Researcher: The target is a bacterial MBL fold metallo-hydrolase.

Target sequence: MGKIEITKKVLGICATNCYTMGDTDTREAVIIDPGDRADILIKDWKDRNWHPQAVLLTHGHFDHIGALAGVKKEYPDIKVYAAAEEKEVMESPALNLSSSFGAAFTAQADIYLEDGAEIEVLGRKCKCLLVPGHTKGGMCYYFPEEHVVFTGDTLFCYSVGRTDFPTGDAKALEDAIREKLFVLPDETLVLPGHDAQTMIGKEKTGNPYF

Starting minibinder: MKDVEEKLKNPEIRELYEELIGYLNPDLRKLVNNGVYYYSDPERAIKLLRRALEVGKKGDDEEFIREVMRQFMR

The predicted pose of the binder on its target:
Amino acid sequence: MGKIEITKKVLGICATNCYTMGDTDTREAVIIDPGDRADILIKDWKDRNWHPQAVLLTHGHFDHIGALAGVKKEYPDIKVYAAAEEKEVMESPALNLSSSFGAAFTAQADIYLEDGAEIEVLGRKCKCLLVPGHTKGGMCYYFPEEHVVFTGDTLFCYSVGRTDFPTGDAKALEDAIREKLFVLPDETLVLPGHDAQTMIGKEKTGNPYF
Amino acid sequence: MKDVEEKLKNPEIRELYEELIGYLNPDLRKLVNNGVYYYSDPERAIKLLRRALEVGKKGDDEEFIREVMRQFMR
Repeated sequence: MGKIEITKKVLGICATNCYTMGDTDTREAVIIDPGDRADILIKDWKDRNWHPQAVLLTHGHFDHIGALAGVKKEYPDIKVYAAAEEKEVMESPALNLSSSFGAAFTAQADIYLEDGAEIEVLGRKCKCLLVPGHTKGGMCYYFPEEHVVFTGDTLFCYSVGRTDFPTGDAKALEDAIREKLFVLPDETLVLPGHDAQTMIGKEKTGNPYF
Repeated sequence: MKDVEEKLKNPEIRELYEELIGYLNPDLRKLVNNGVYYYSDPERAIKLLRRALEVGKKGDDEEFIREVMRQFMR
């Protein structure tokens, strides 16, 4: 196994963080939340000689899935993962908010994950943690050996995701962050769906919502 | 759109909203209406409307859309 490199592109009108996590030996990559501008993403991957194998969706809001159709067109064998609970959100323009903030569309995953699923991505262990409350099926993707967790719109640097969109639940979000995220090692790097990265240890002691 | 009217019963929200839409074309007003519809907490709505007003006064529609959508979608 080679080293892991993680890069971020901030794309779309919502300034969504799209992550590319790649193995430097195999050049295989996984994409987290391809939110917009598939053309920019695809050009970057080709320029860097990345070979996308999978997409991990943290949740189904339009600004995290908006490039998915374009990515699947370029890479028809790519496998798309999402929480089973997020299927309803992805498949509804009202719930994914595309009809409220843009042109209505829907999306589908290929593999729907249960809370606590352990999958292998790029030969690495990935623990899939259901963290509902921003949406009903928010999924955090934890790579214990790489010391990173992709949190989508659940835990932010000194903030949390809003819970007043459809399928939101403030109590569920607070409980799940405490039970699923704050129990991770303090040195775990948090890579959120928007804005700056943080660390679990920093948020456990300093997040004003806790 | 009915939920917008209920939120405008809060006088601080109404004051900020009415000033804000004065800087916006109809498409931007629709965007703000859709975003305001979803707020459940009046203090969060006030805070976000104050920020939207700061950006809206600048008259740059593209900057306004990006800032509003960035705030609405996190």

Modeller: All structures and binding effects here are computed predictions, not experimental measurements.

Researcher: What does R74H do at the binder's C-terminus?

Modeller: Arg74 forms a salt bridge with target Asp195, hydrogen-bonds to Ser159 and the Arg162 backbone, and touches Phe156 and His194. The replacement is predicted to be very harmful. Histidine keeps only the His194 contact and a hydrogen bond to Asp195, probably because it lacks arginine's reach and steady charge. The parent, meaning the best design so far, changes only when a candidate beats it.

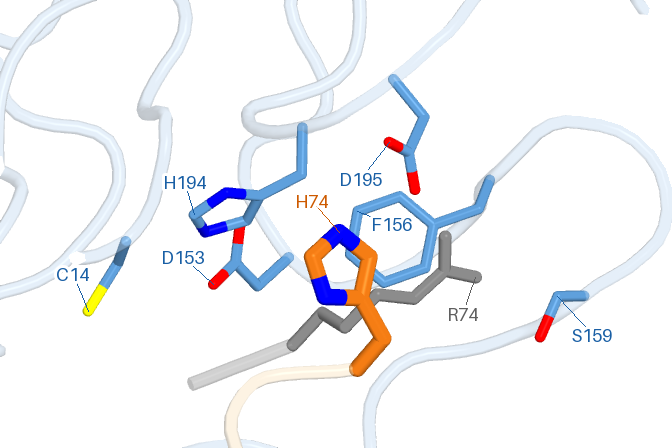
R74H near target Phe156, Ser159, His194 and Asp195, with the old side chain gray, the new one orange and target residues blue. Throughout, dashed lines are the polar contacts of just the one model drawn; only those that persist from model to model count as bonds in the text.

Researcher: And Y39D, in a binder loop?

Modeller: Tyr39 lies against target Arg162. This candidate is less likely to bind, by the model. Asp39 only grazes target Asp164, and binder Tyr38 loses several contacts. A broad ring may suit the arginine better than a short acid placed near another acid.

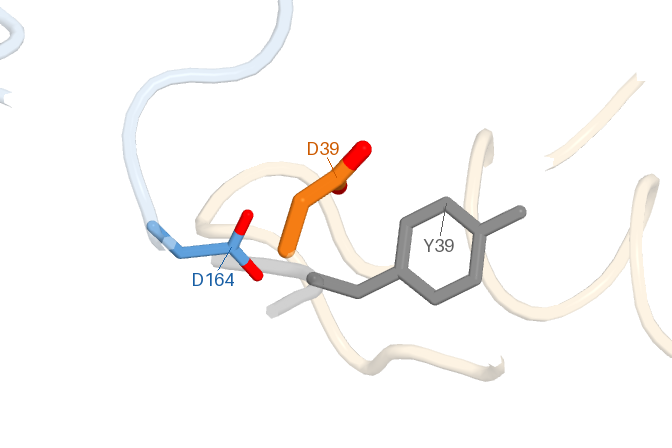
Y39D near target Asp164, with the old binder overlaid on the new pose.

Researcher: What about F72E, in helix 5?

Modeller: Phe72 touches target Phe101, and its backbone hydrogen-bonds to Arg162. Glutamate is predicted to destabilize the complex. The backbone bond survives but the Phe101 contact goes, suggesting that this spot needs a nonpolar side chain.

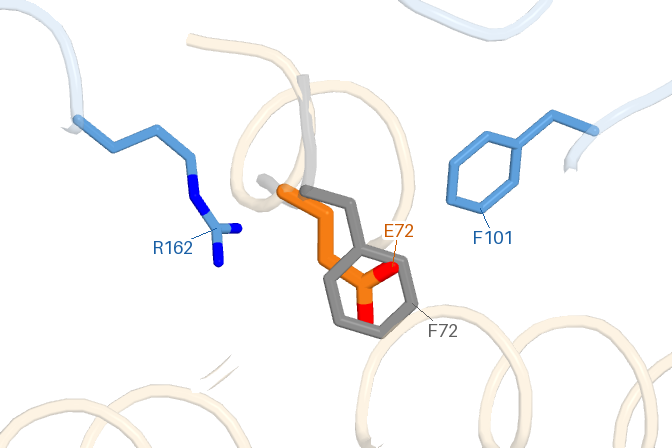
F72E beside target Phe101 and Arg162.

Researcher: Suppose Y39E and S40R come together?

Modeller: Tyr39 rests on target Arg162, while the Ser40 backbone bonds to target Asp164. The pair is predicted to be harmful. Both new residues meet target Tyr209 instead, and binder Asn34 and Tyr38 lose their bonds to target Ser100. The new contacts apparently fail to repay those losses, though neither replacement can be blamed alone.

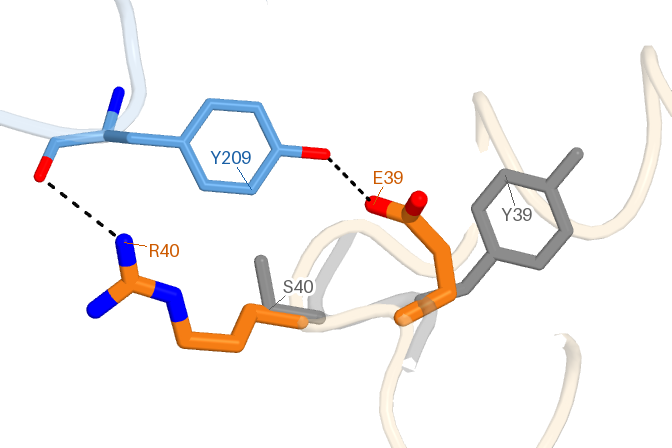
Y39E and S40R near target Tyr209, with the old binder overlaid on the new pose.

Researcher: How does N34M fare in helix 3?

Modeller: Asn34 hydrogen-bonds to the backbone of target Ser100. By the model, methionine makes binding less likely. It touches target Ser100 and Phe101 but cannot supply the amide's hydrogen bond, and binder Tyr38 loses its hold on both. The polar link seems worth more than added hydrophobic surface.

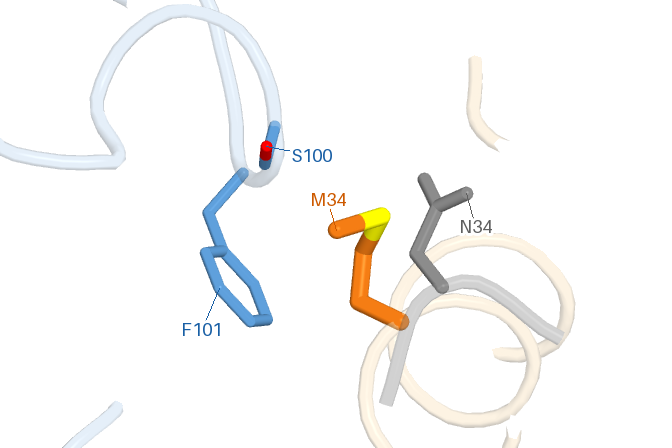
N34M beside target Ser100 and Phe101.

Researcher: What happens with Y38F plus S40Y?

Modeller: Tyr38 nestles among target Leu97, Phe101, Phe165 and Pro166 and bonds to Ser100; binder Ser40 bonds to target Asp164. This candidate is predicted to destabilize the complex greatly. Neither new ring holds a lasting contact. Losing the tyrosine hydroxyl, crowding the loop, or both could be responsible.

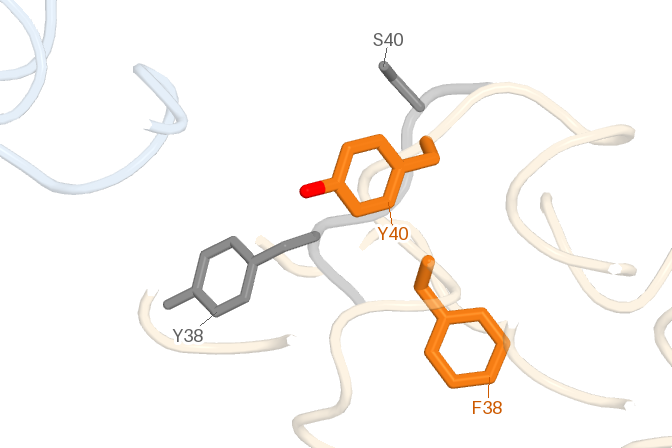
Y38F and S40Y, with the old binder overlaid on the new pose and no target residue near enough to draw.

Researcher: And I65W with M69I, in helix 5?

Modeller: Both original residues touch target Ile13, and Met69 also reaches target Cys14 and Phe101. The candidate is far less likely to bind, by the model. It has no reliable placement, so new contacts cannot be read. A bulky ring and a branched side chain may fit poorly here, but their effects are not separable.

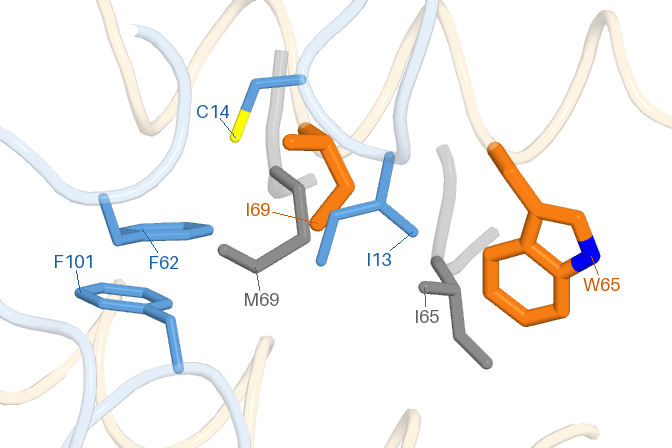
I65W and M69I with target Ile13, Cys14, Phe62 and Phe101.

Researcher: What of M69L with F72D?

Modeller: Met69 and Phe72 both lean on target Phe101, with the methionine also covering Ile13 and Cys14. Together the replacements are predicted to be very harmful, and the binding geometry becomes uncertain. Aspartate plausibly repeats the problem of F72E, although leucine may contribute.

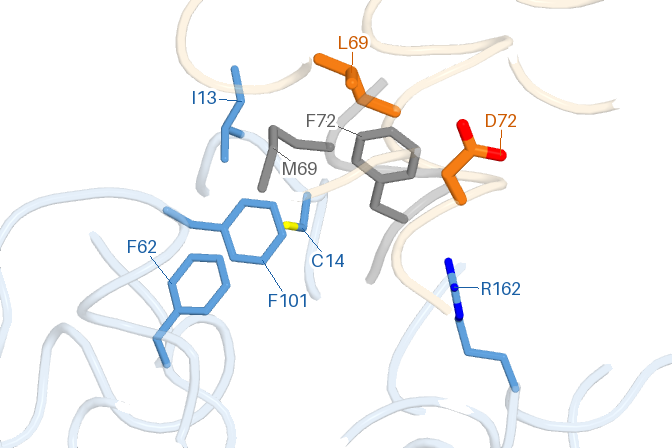
M69L and F72D with target Ile13, Cys14, Phe101 and Arg162.

Researcher: How about R66L and M73D?

Modeller: Arg66 only brushes target Ile13. Met73 sits among target Cys14, His61, Phe62, Asp63, Leu97, Phe101 and Phe165, its backbone bonded to His194. The pair is predicted to destabilize the complex severely, and no dependable arrangement emerges. Burying an acid in that largely nonpolar pocket is the likelier cause, though it is not isolated.

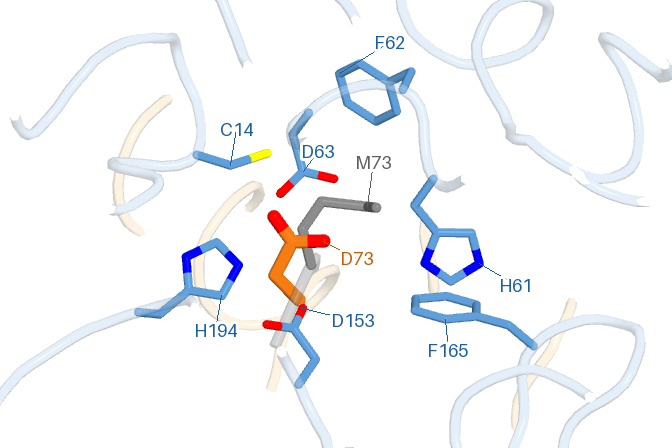
M73D among target Cys14, His61, Phe62, Asp63, Phe165 and His194.

Researcher: Back at the terminus, what does R74V do?

Modeller: Arg74 provides the links to target Asp195 and Ser159. Valine is predicted to be harmful. It loses both and the binder shifts, but contacts with target Phe156, His194 and the Arg162 backbone remain. That may explain why it costs less than histidine.

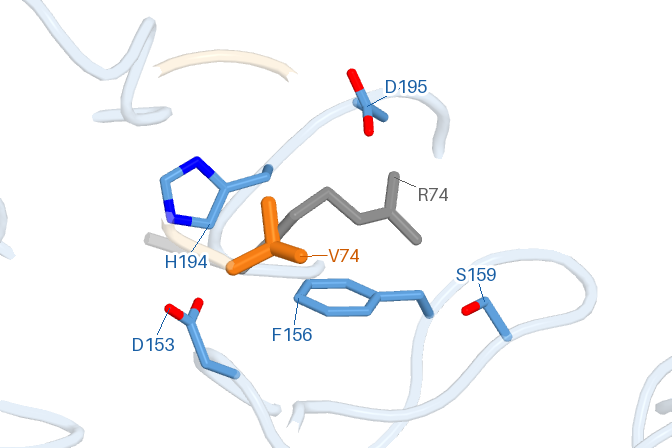
R74V near target Phe156, Ser159, His194 and Asp195.

Researcher: And Y39A?

Modeller: This removes the ring that lies against target Arg162. Binding becomes less likely, by the model. Alanine scarcely reaches target Arg162 or Asp164. Since it adds no charge, the missing ring may also account for part of the cost of acids here.

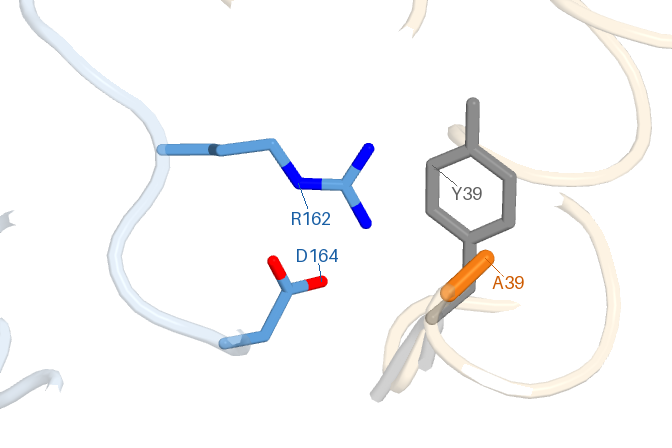
Y39A near target Arg162 and Asp164.

Researcher: What follows from I46E with I65M?

Modeller: Ile46, in helix 4, has no regular target partner, while Ile65 touches target Ile13. The combination is predicted to destabilize the complex. Neither new residue holds the target, and the binder shifts, losing its bonds to target Ser100. Either the lost Ile13 contact or disturbed packing within the binder could be the reason.

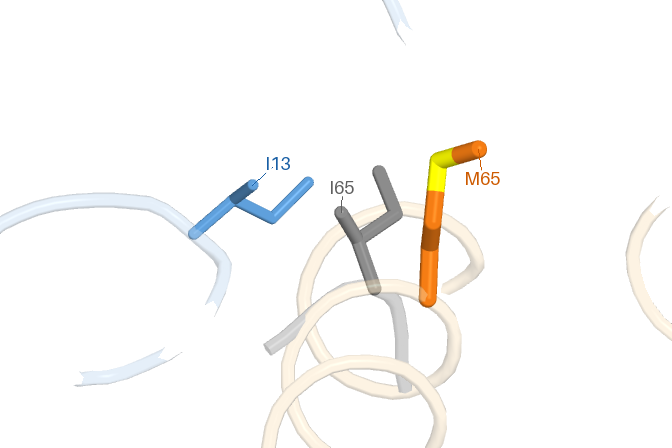
I65M near target Ile13.

Researcher: What about R70Q, in helix 5?

Modeller: Arg70 touches target Ala15 and forms a salt bridge with Asp195. Glutamine is predicted to be harmful. It contacts target Cys14 and Ala15 but gives up the bridge, so positive charge near Asp195 again appears valuable.

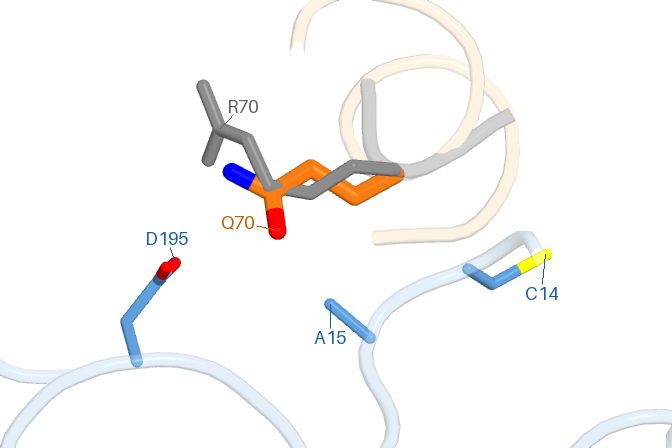
R70Q with target Cys14, Ala15 and Asp195.

Researcher: And G35V, in helix 3?

Modeller: Gly35 makes only glancing contact with target Phe101. Valine is predicted to stabilize the complex, and this candidate becomes the parent. Val35 rests against that ring, while binder Tyr38 and Phe72 gain contacts with target Arg162, although binder Met73 and Arg74 shed some of theirs. Valine probably fills a gap, and replacing glycine may also steady the helix.

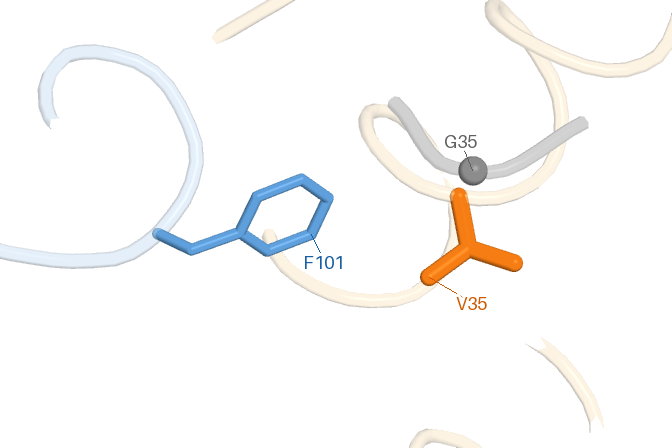
G35V beside target Phe101.

Researcher: What do D41A and R44K do?

Modeller: Loop residue Asp41 skims target Asp164, and Arg44 in helix 4 sits near target Arg162, both like-charge pairings. The candidate is about as likely to bind as the parent, by the model, and is not kept. Neither new residue engages the target, so any repulsion relieved seems minor.

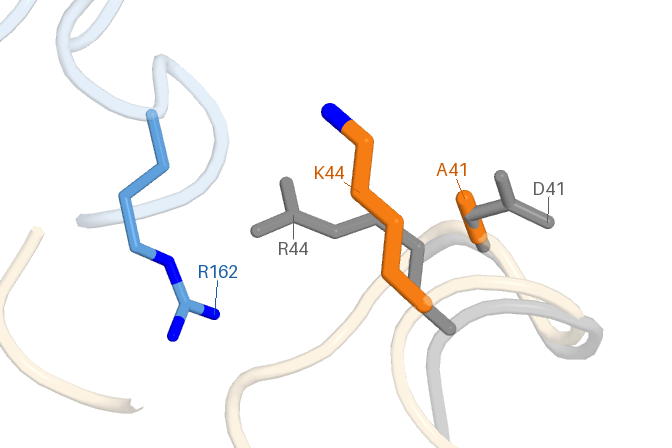
D41A and R44K near target Arg162.

Researcher: How does K58E fare?

Modeller: Lys58, in helix 4, makes no lasting target contact. The replacement is predicted to be harmless but brings no gain, so the parent stands. Glutamate makes no contact either, which probably explains why reversing the charge matters little.

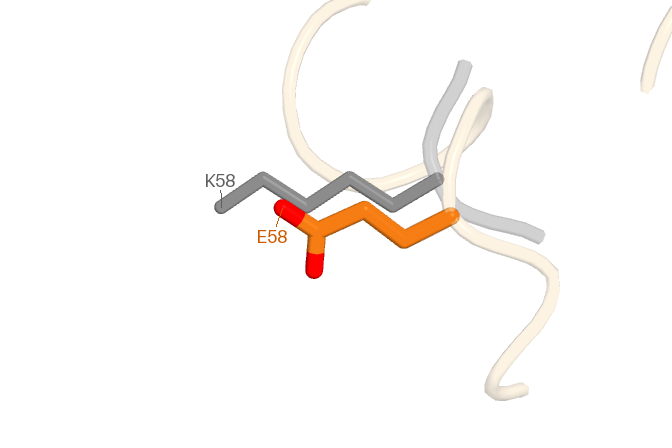
K58E, with no target residue near enough to draw.

Researcher: What about K2H together with F72L?

Modeller: Lys2, near the N-terminus, just brushes target Ser100. In this parent, Phe72 touches target Phe101, Arg162 and Phe165. The pair is predicted to be helpful, and both join G35V in the parent. His2 hydrogen-bonds to target Ser100, while Leu72 keeps the target Phe101 contact and the backbone bond to Arg162. Binder Lys30 gains a bond to target Ser99, and binder Met73 regains target Phe101 as Val35 loses it. Leucine seems to preserve the nonpolar contact that glutamate loses, but neither replacement can take sole credit.

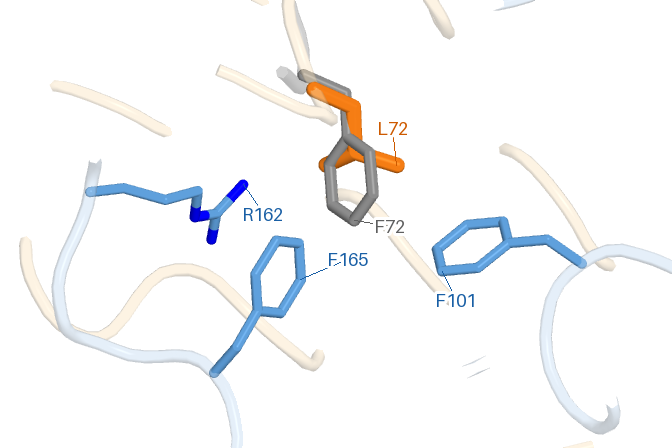
F72L with target Phe101, Arg162 and Phe165.

Researcher: And I13A, in the binder's own helix 2?

Modeller: Binder Ile13 has no persistent contact with the target. Alanine makes binding less likely, by the model, and is not kept. It has no partner either, yet binder Lys30 and Ser40 lose hydrogen bonds to the target. Local contacts do not explain this; the isoleucine may support the binder's fold.

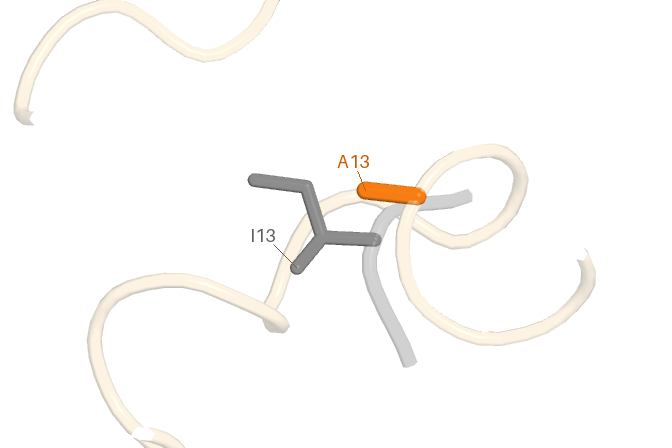
Binder I13A, with no target residue near enough to draw.

Researcher: Which design comes out best?

Modeller: The one carrying K2H, G35V and F72L. By the model, it is far more likely to bind than the starting design, and its interface is predicted with confidence.

Final sequence: MHDVEEKLKNPEIRELYEELIGYLNPDLRKLVNNVVYYYSDPERAIKLLRRALEVGKKGDDEEFIREVMRQLMR

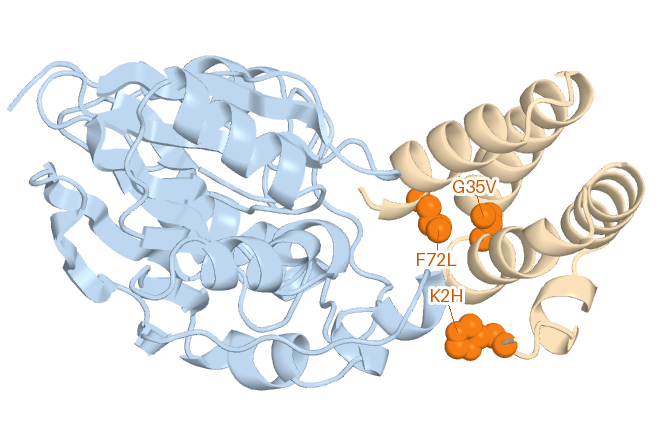
The whole final complex, with the target pale blue, the binder pale orange and side chains that differ from the start as orange spheres.

Researcher: So what does this target want from a binder?

Modeller: The predictions favor nonpolar side chains around target Phe101 and along Ile13 and Cys14. The binder supplies Met73 in the pocket, Ile65 and Met69 along the same helix, and leucine or phenylalanine at 72, with valine preferred over glycine at 35.

Around that patch they favor specific polar links. Binder Asn34 and Tyr38 hydrogen-bond to target Ser100, joined by binder His2. In the loop, Tyr39 covers target Arg162 and a small Ser40 bonds to target Asp164. Binder Arg70 and Arg74 both pair with target Asp195. The evidence for positions 2, 38, 40, 65, 69 and 73 comes only from paired replacements, so those preferences are less certain.

The predictions argue against acids at 39, 72 and probably 73, bulky residues at 40 or 65, and giving up either arginine at 70 and 74 or the Asn34 amide. Binder positions 41, 44 and 58 tolerate the replacements tried, but lacking a target contact does not make a residue expendable, as the predicted cost of trimming binder Ile13 shows.